The target is a bacteriocin immunity protein from a Candidatus Pacearchaeota archaeon.

Target sequence: MAKNDYEKKTAKEMLNLVEQYIKSQDKKPFAEKLNKLSNDVYYKNQSRVSQKMIDLSLAIHSFTQACLSGGRFQDLEEFVPDLKEIIGG

Starting binder, a 77-residue miniprotein: MTLEEIKAEMRREMYLVYLDLQFIHKHMFKTRELLEKHKDKFSEDQQRRIREGLDAIEEDVDKKDDAALEIIKVLKQ

The predicted pose of the binder on its target:
């Protein structure tokens, strides 16, 4: 499998979950899925993705952890343009 | 290192700081949960003192969350 096939596939999955998180009233199920996926990219799959995707995964992981832990979390909308760029590139 | 490379590295560290703060929230939540589940085993004075301590810590951690996010925001400019 070409190196960026994994990256684009994963970014598409992340984007789908981010969009569901943004529009859903109950954010927790989507935060859980995003937290796990971003954790896997950041801690287990850095060699398969660009530095941009590594940095994006850390940010998404930290914000979804805030949602799950009752911290002060941010809206995930700010990550949508970056995910789209990775998918389109 | 360029300025943009420095900012990116600083952002990574600050996201990690922010993530650590979230694990503090997680442990605080667990402690509150255990207190409420087992409150009949604690005196009213013990319950009050534990809740006051947890509330004080939570207030400080919320301020640190805000500070970490502000630093990250500055590093995106």
């Amino acid at each position: 499998m070409a190196k960026n096939d994994y990256e684009k596939k994963t970014a598409k999955e992340m984007l789908n979950l981010v969009e569901q998180y943004i529009k859903s009233q109950d954010k927790k199920p989507f935060a859980e899925k995003l937290n796990k996926l971003s954790n896997d990219v950041y801690y287990k799959n850095q060699s398969r993705v660009s530095q941009k995707m590594i940095d994006l995964s850390l940010a998404i992981h930290s914000f979804t952890q805030a949602c799950l832990s009752g911290g002060r979390f941010q809206d995930l909308e700010e990550f949508v343009p970056d995910l789209k760029e990775i998918i389109g590139g | 290192m360029t300025l943009e490379e420095i900012k990116a590295e600083m952002r990574r560290e600050m996201y990690l700081v922010y993530l650590d703060l979230q694990f503090i929230h997680k442990h605080m939540f667990k402690t509150r949960e255990l207190l409420e589940k087992h409150k009949d085993k604690f005196s009213e004075d013990q319950q009050r003192r534990i809740r006051e301590g947890l509330d004080a810590i939570e207030e400080d951690v919320d301020k640190k969350d805000d500070a970490a996010l502000e630093i990250i925001k500055v590093l995106k400019q």

All structures and binding outcomes here were computed, and none was measured.

Trial 1 made R12I/H25N/K26M/D66N in the binder. Arg12 and Asp66 had formed salt bridges with the target's Asp55 and Arg72, respectively. His25 had rested against the target's Ser69 and Gly71, and Lys26 had grazed that serine. The set likely disfavored complex formation severely, and no reliable binding pose emerged. Removing both charge pairs was a plausible cause, though no mutation was tested alone.

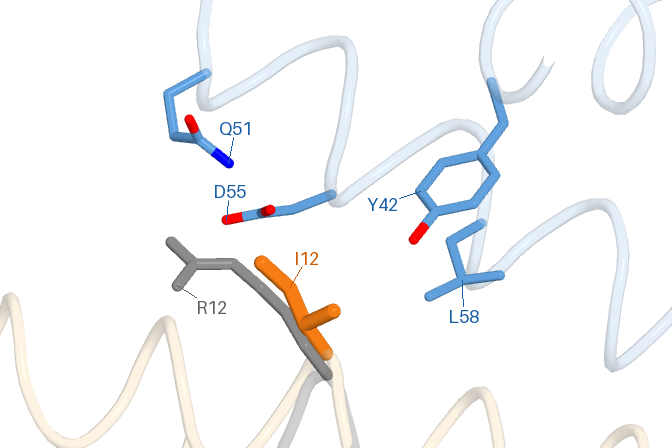
R12I near the target's Tyr42, Gln51, Asp55 and Leu58, with the old side chain gray, the new one orange and target residues blue. These views use one predicted model apiece and draw its polar contacts as dashes; only those that persist from model to model count as bonds in the text.

Trial 2 introduced Y15N/F23R. Tyr15 had lain against the target's Leu58, Ala59 and Phe63, and Phe23 against its Gln65. In the prediction, this variant bound about as tightly as the starting design, which remained the current lead. Asn15 kept the target's Leu58 and Ala59 and traded Phe63 for a hydrogen bond to its Ser62, while Arg23 made no lasting contact. Neither aromatic ring appeared essential.

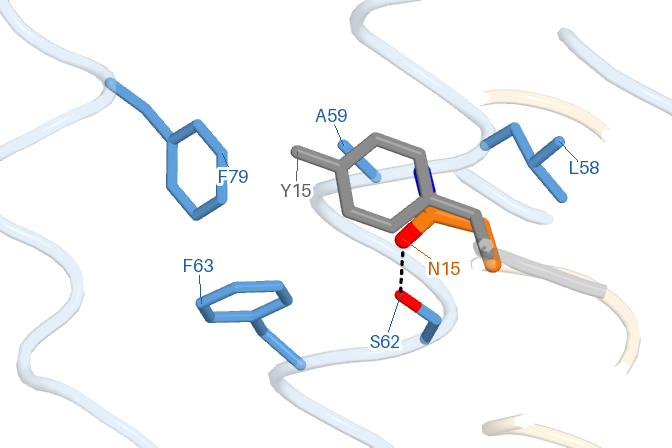
Y15N beside the target's Leu58, Ala59, Ser62, Phe63 and Phe79.

Trial 3 combined L19I/Q22G/D62E/L69K. Leu19 had touched the target's His61, Ser62 and Gln65, and Gln22 its Gln65, Ala66 and Ser69. Asp62 had met the target's Arg72, and Leu69 its Phe63 and Gln74. Against the current lead, the result was predicted to be a far poorer binder, with no credible placement on the target. Glycine may have loosened the first helix, and lysine put a charge where an aromatic ring had been covered, but the effects could not be separated.

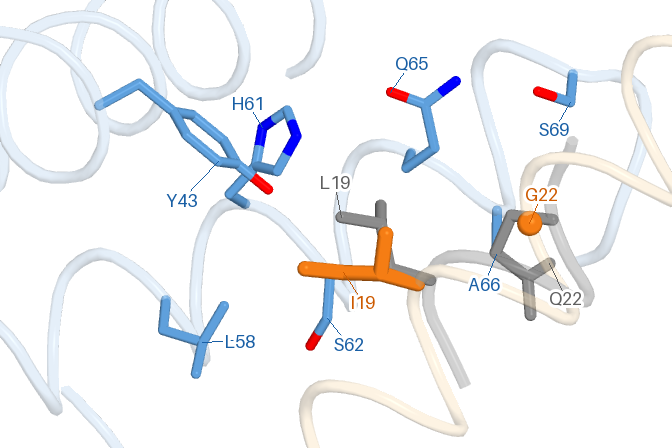
L19I and Q22G near the target's His61, Ser62, Gln65, Ala66 and Ser69.

Trial 4 tested L16A/L19A/F23I/E58I. Leu16 had contacted the target's Leu58, Leu19 its His61, Ser62 and Gln65, and Phe23 its Gln65. Glu58 had only brushed the target's Gly70. Predicted binding went down sharply, and the complex could not be modelled with confidence. Shortening two neighboring leucines probably stripped too much nonpolar surface from the binding helix.

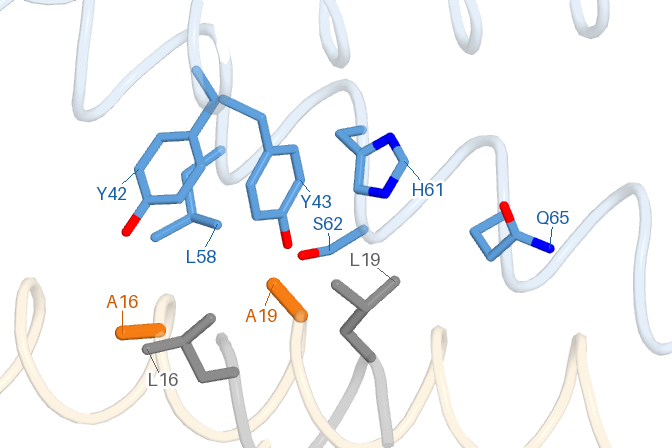
L19A and L16A facing the target's Tyr43, Leu58, His61, Ser62 and Gln65.

Trial 5 applied K30N/E33K/D62E/E70Y. Of these residues, only Asp62 had steadily touched the target, at Arg72. Binding was expected to persist about unchanged, and the set was not kept. None of the new side chains held a contact, suggesting that Asp62's was dispensable.

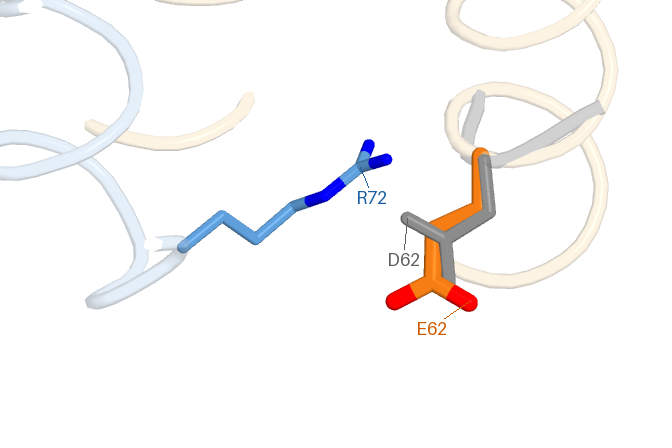
D62E near the target's Arg72.

Trial 6 made D62K alone, reversing the charge of the residue that lay against the target's Arg72. This likely left complex formation unaffected, and the current lead stayed. Lys62 had no stable contact, but the binder's Asp65 gained a salt bridge to that arginine, perhaps compensating.

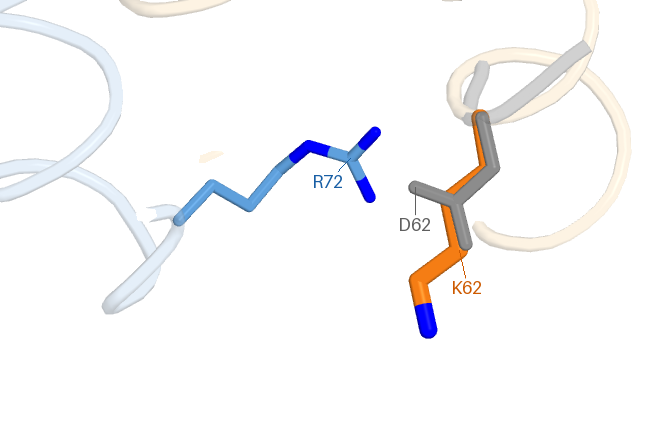
D62K near the target's Arg72.

Trial 7 introduced F29S/D60E at two positions without regular target contact. The modelled variant bound more tightly and became the current lead. Ser29 skimmed the target's Ser69, Glu60 stayed clear, and the binder's His25 gained contact with the target's Gly70. The first helix may have settled closer to this glycine-rich loop, though neither mutation could be credited alone.

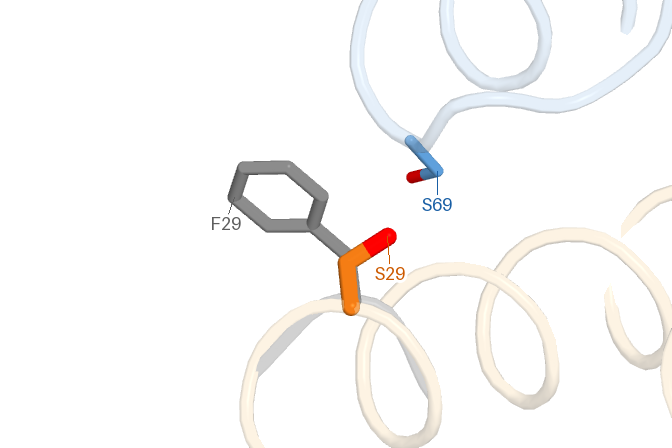
F29S near the target's Ser69.

Trial 8 added I6V/K26Q/D40G/E58K. Ile6 and Asp40 had been clear of the target, while Lys26 and Glu58 had grazed its Ser69 and Gly70, respectively. The set was predicted to give a better binder and was carried forward. Lys58 hydrogen-bonded to the backbone of the target's Gly70, and Gln26 lightly touched its Gln65 and Ser69. The binder's Tyr18 and Asp65 gained hydrogen bonds to the backbone of the target's Arg72, although Leu19 lost the target's Ser62. Lysine can donate to an exposed carbonyl where glutamate cannot, so a firmer hold on the loop was one possible explanation.

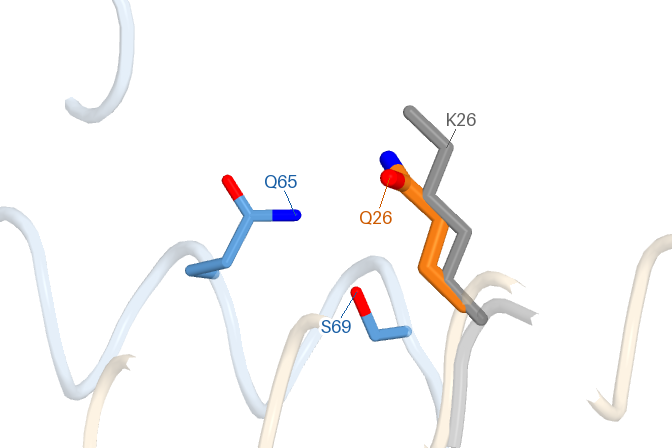
K26Q beside the target's Gln65 and Ser69.

Trial 9 tested E52A, at a second-helix position with no sustained target contact. Computed binding stayed put, and the mutation was set aside. Ala52 also made no contact, so the lost charge probably mattered little.

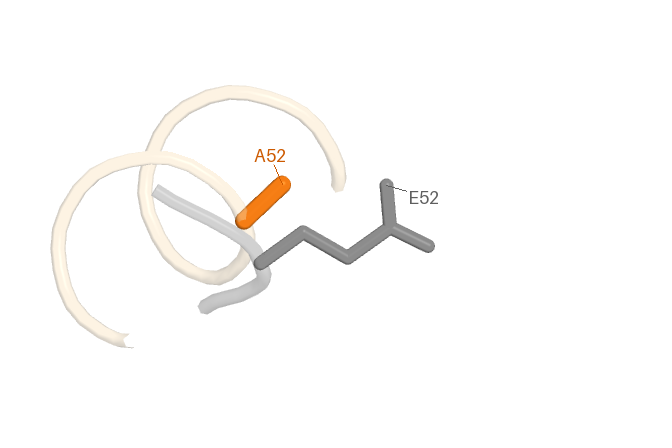
E52A, with no target residue close enough to draw.

Trial 10 made E9A/E59A, removing a non-contacting glutamate from each helix. Binding was expected to hold steady, and the current lead was retained. Neither alanine engaged the target, which seemed indifferent to these charges.

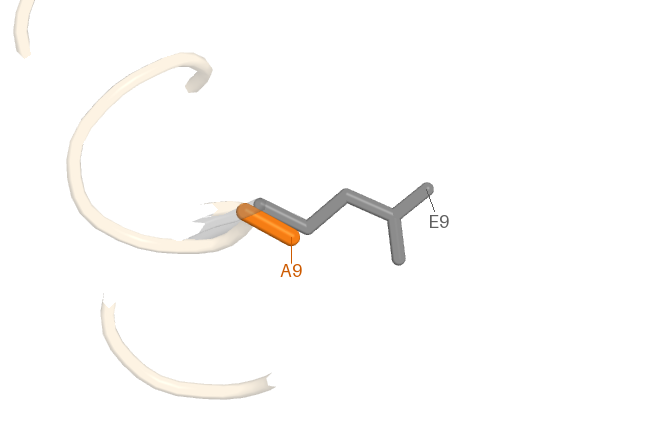
E9A, with no target residue near enough to show.

Trial 11 combined Y15R/L19Y/F23E/D66E. Tyr15 had touched the target's Leu58 and Ala59, Leu19 its His61 and Gln65, and Phe23 its Gln65. Asp66 had been salt-bridged to the target's Arg72. The set likely disfavored complex formation strongly and was dropped. Arg15 and Tyr19 kept those neighbors, and Glu23 hydrogen-bonded to the target's Gln65, but Glu66 scarcely reached the arginine. The binder's Tyr18 and Lys58 also lost their hydrogen bonds to the loop backbone. New polar contacts apparently could not make up for a loosened loop.

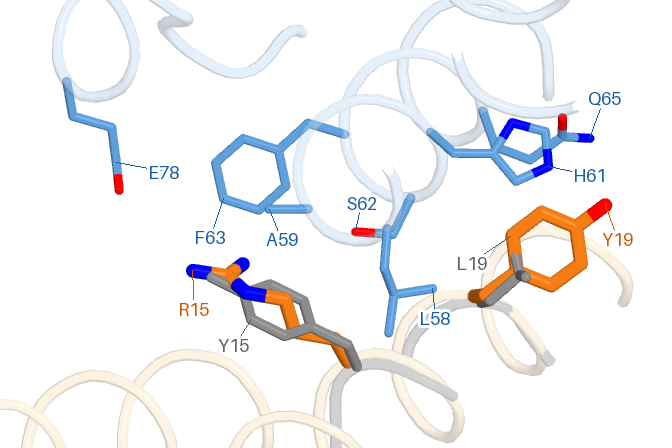
Y15R and L19Y near the target's Leu58, Ala59, His61, Ser62, Phe63 and Gln65.

Trial 12 introduced L69E, replacing a leucine that sat against the target's Phe63. Taken alone, this variant was predicted to bind far less tightly than the current lead and was not kept. Glu69 formed a salt bridge with the target's Arg72 and a hydrogen bond with its Gln74. However, the Phe63 contact vanished, as did the bonds from the binder's Tyr18 and Asp65 to the arginine's backbone. The new charge probably drew the loop out of position while giving up hydrophobic packing.

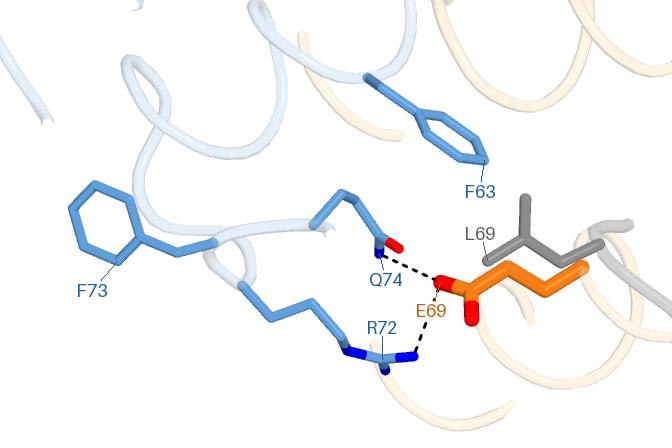
L69E among the target's Phe63, Arg72, Phe73 and Gln74.

Trial 13 applied R12S/L16A/F23N/S29P. Arg12 had paired with the target's Asp55, Leu16 had met its Leu58, Phe23 its Gln65, and Ser29, faintly, its Ser69. The prediction was a poorer binder, so the current lead stood. Ser12 only brushed the target's Tyr42 and Leu58, and the other three lost their contacts. The missing salt bridge, thinner packing and a proline within the helix could each have contributed.

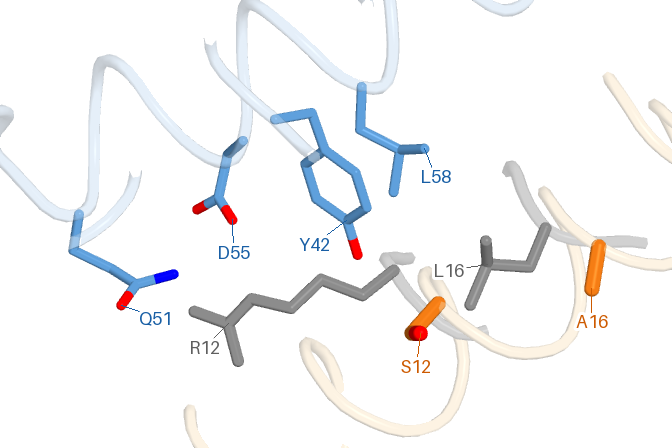
R12S and L16A near the target's Tyr42, Gln51, Asp55 and Leu58.

Trial 14 made K41L, at a first-helix position that had no steady hold on the target. Modelled binding stayed level, and the mutation was not adopted. Leu41 likewise made no contact, consistent with a site outside the interface.

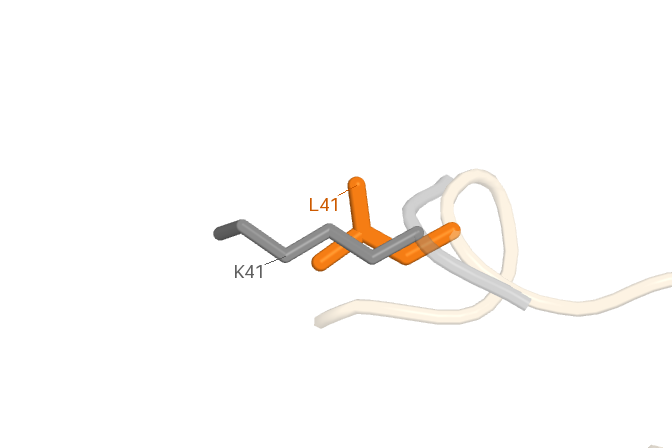
K41L, with no target residue within drawing range.

Trial 15 tested R12K/L19Q/D62T/L69E. Arg12 had bridged to the target's Asp55, Leu19 had touched its His61 and Gln65, Asp62 its Arg72, and Leu69 its Phe63. Binding was expected to weaken greatly, and no dependable pose was found. L69E had already been costly by itself, so the harm done by the others, if any, remained unknown.

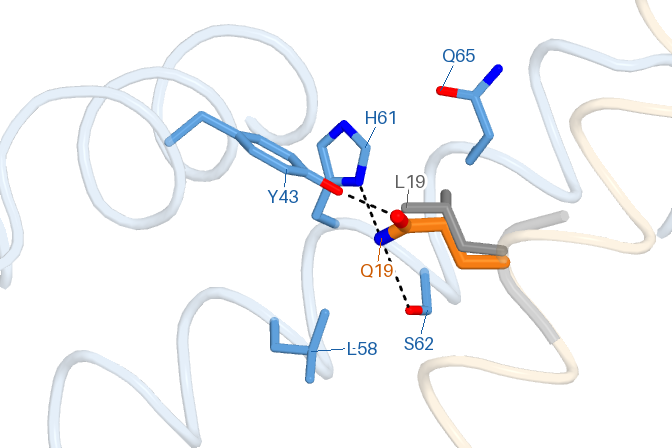
L19Q facing the target's Tyr43, Leu58, His61, Ser62 and Gln65.

Trial 16 introduced M28L/K30N/K37Q/K41L, all at first-helix positions lacking steady target contact. The set likely favored complex formation, and it became the current lead. The new residues stayed off the target, but the binder's Gln26 gained a hydrogen bond to the target's Ser69. The contacts explained little else. K41L alone had seemed neutral, which pointed to the other mutations or to the combination.

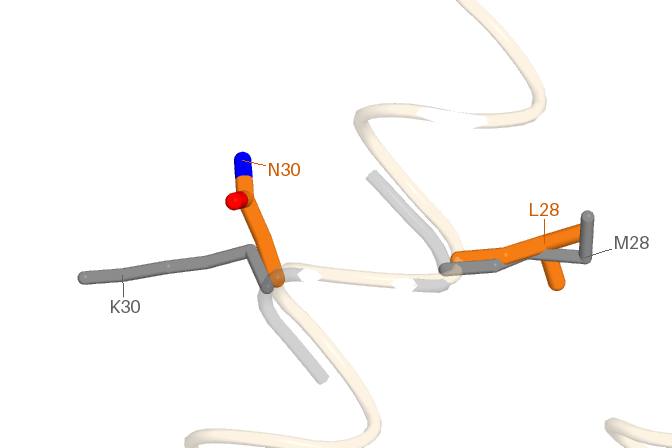
M28L and K30N, with no target residue close enough to draw.

Trial 17 made Y15M, where the tyrosine had lain against the target's Leu58, Ala59 and Phe63. In the model, this variant bound more tightly, and it took over as the current lead. Met15 kept those neighbors and added the target's Ser62, which the binder's Leu19 also regained. The binder's Tyr18 lost the target's Ala66, and Lys76 its salt bridge to the target's Glu78. Flexible, nonpolar methionine probably fitted this largely hydrophobic patch better than a rigid ring. Asparagine had also reached that serine without an overall gain, though alongside another mutation.

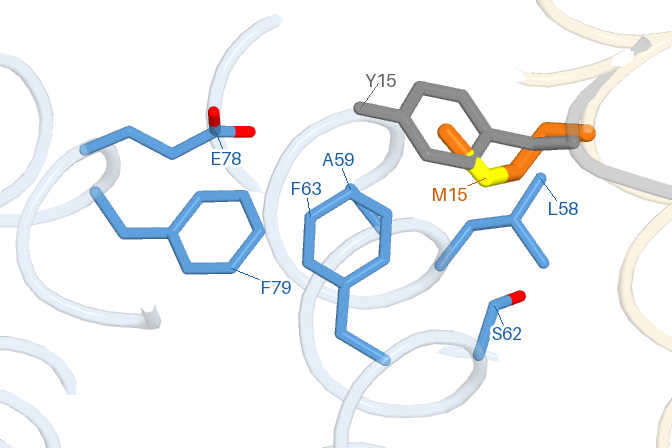
Y15M beside the target's Leu58, Ala59, Ser62, Phe63, Glu78 and Phe79.

Trial 18 combined R12K/Q22L/H25D/D66E. Arg12 had contacted the target's Gln51 and Asp55, Gln22 its Gln65 and Ala66, His25 its Ser69 and Gly71, and Asp66 its Arg72. The result was predicted to be a much poorer binder, without a trustworthy pose, and was discarded. Both salt-bridging positions kept their charge, so altered reach may have mattered, as may the new chemistry at positions 22 and 25.

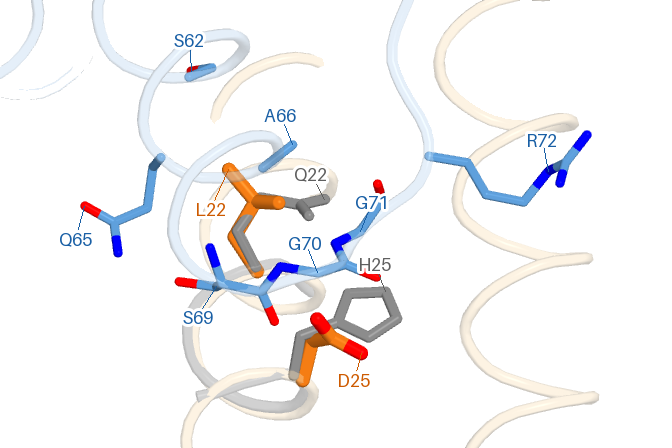
Q22L and H25D laid onto the earlier design's pose, near the target's Gln65, Ala66, Ser69, Gly71 and Arg72.

The best design was that of trial 17, carrying I6V/Y15M/K26Q/M28L/F29S/K30N/K37Q/D40G/K41L/E58K/D60E. Its interface was modelled with confidence, and its predicted binding was far better than that of the starting design.

Final binder: MTLEEVKAEMRREMMLVYLDLQFIHQHLSNTRELLEQHKGLFSEDQQRRIREGLDAIKEEVDKKDDAALEIIKVLKQ

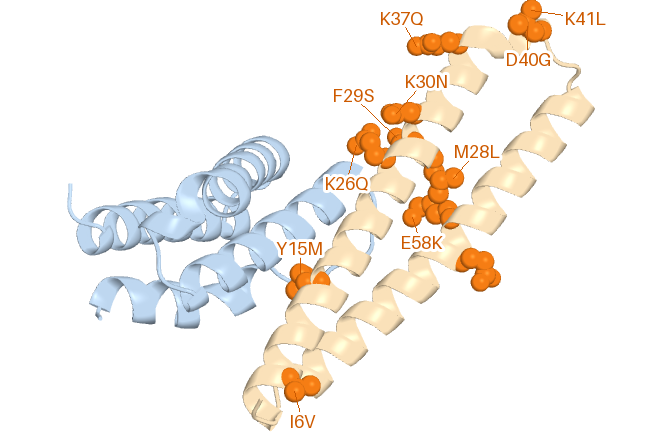
The final complex, with the target pale blue, the binder pale orange and side chains that differ from the start as orange spheres.

The predictions favored a binder with nonpolar side chains along the target helix running from Leu58 to Ala66: methionine at binder position 15, leucines at 16 and 19, and Leu69 from the second helix covering the target's Phe63 and Phe73. The evidence for Met15 and Leu69 came from single mutations, and that for the other two only from combinations.

They also favored a polar grip on the target's loop from Gly70 to Arg72. The binder's Tyr18, Lys58 and Asp65 hydrogen-bonded to its backbone, and Asp66 paired with the arginine. The binder's Gln22, His25 and Gln26 covered the adjoining helix end, while Arg12 held the target's Asp55 on the far side. Binder position 62 tolerated either charge, and positions 9, 23, 52 and 59 appeared permissive.

The clearest thing to avoid was an acidic residue at binder position 69, even one that made a new salt bridge. Every set that changed Arg12, Leu19 or Asp66 also fared worse in the predictions, including those with conservative swaps, although none of these positions was tested alone.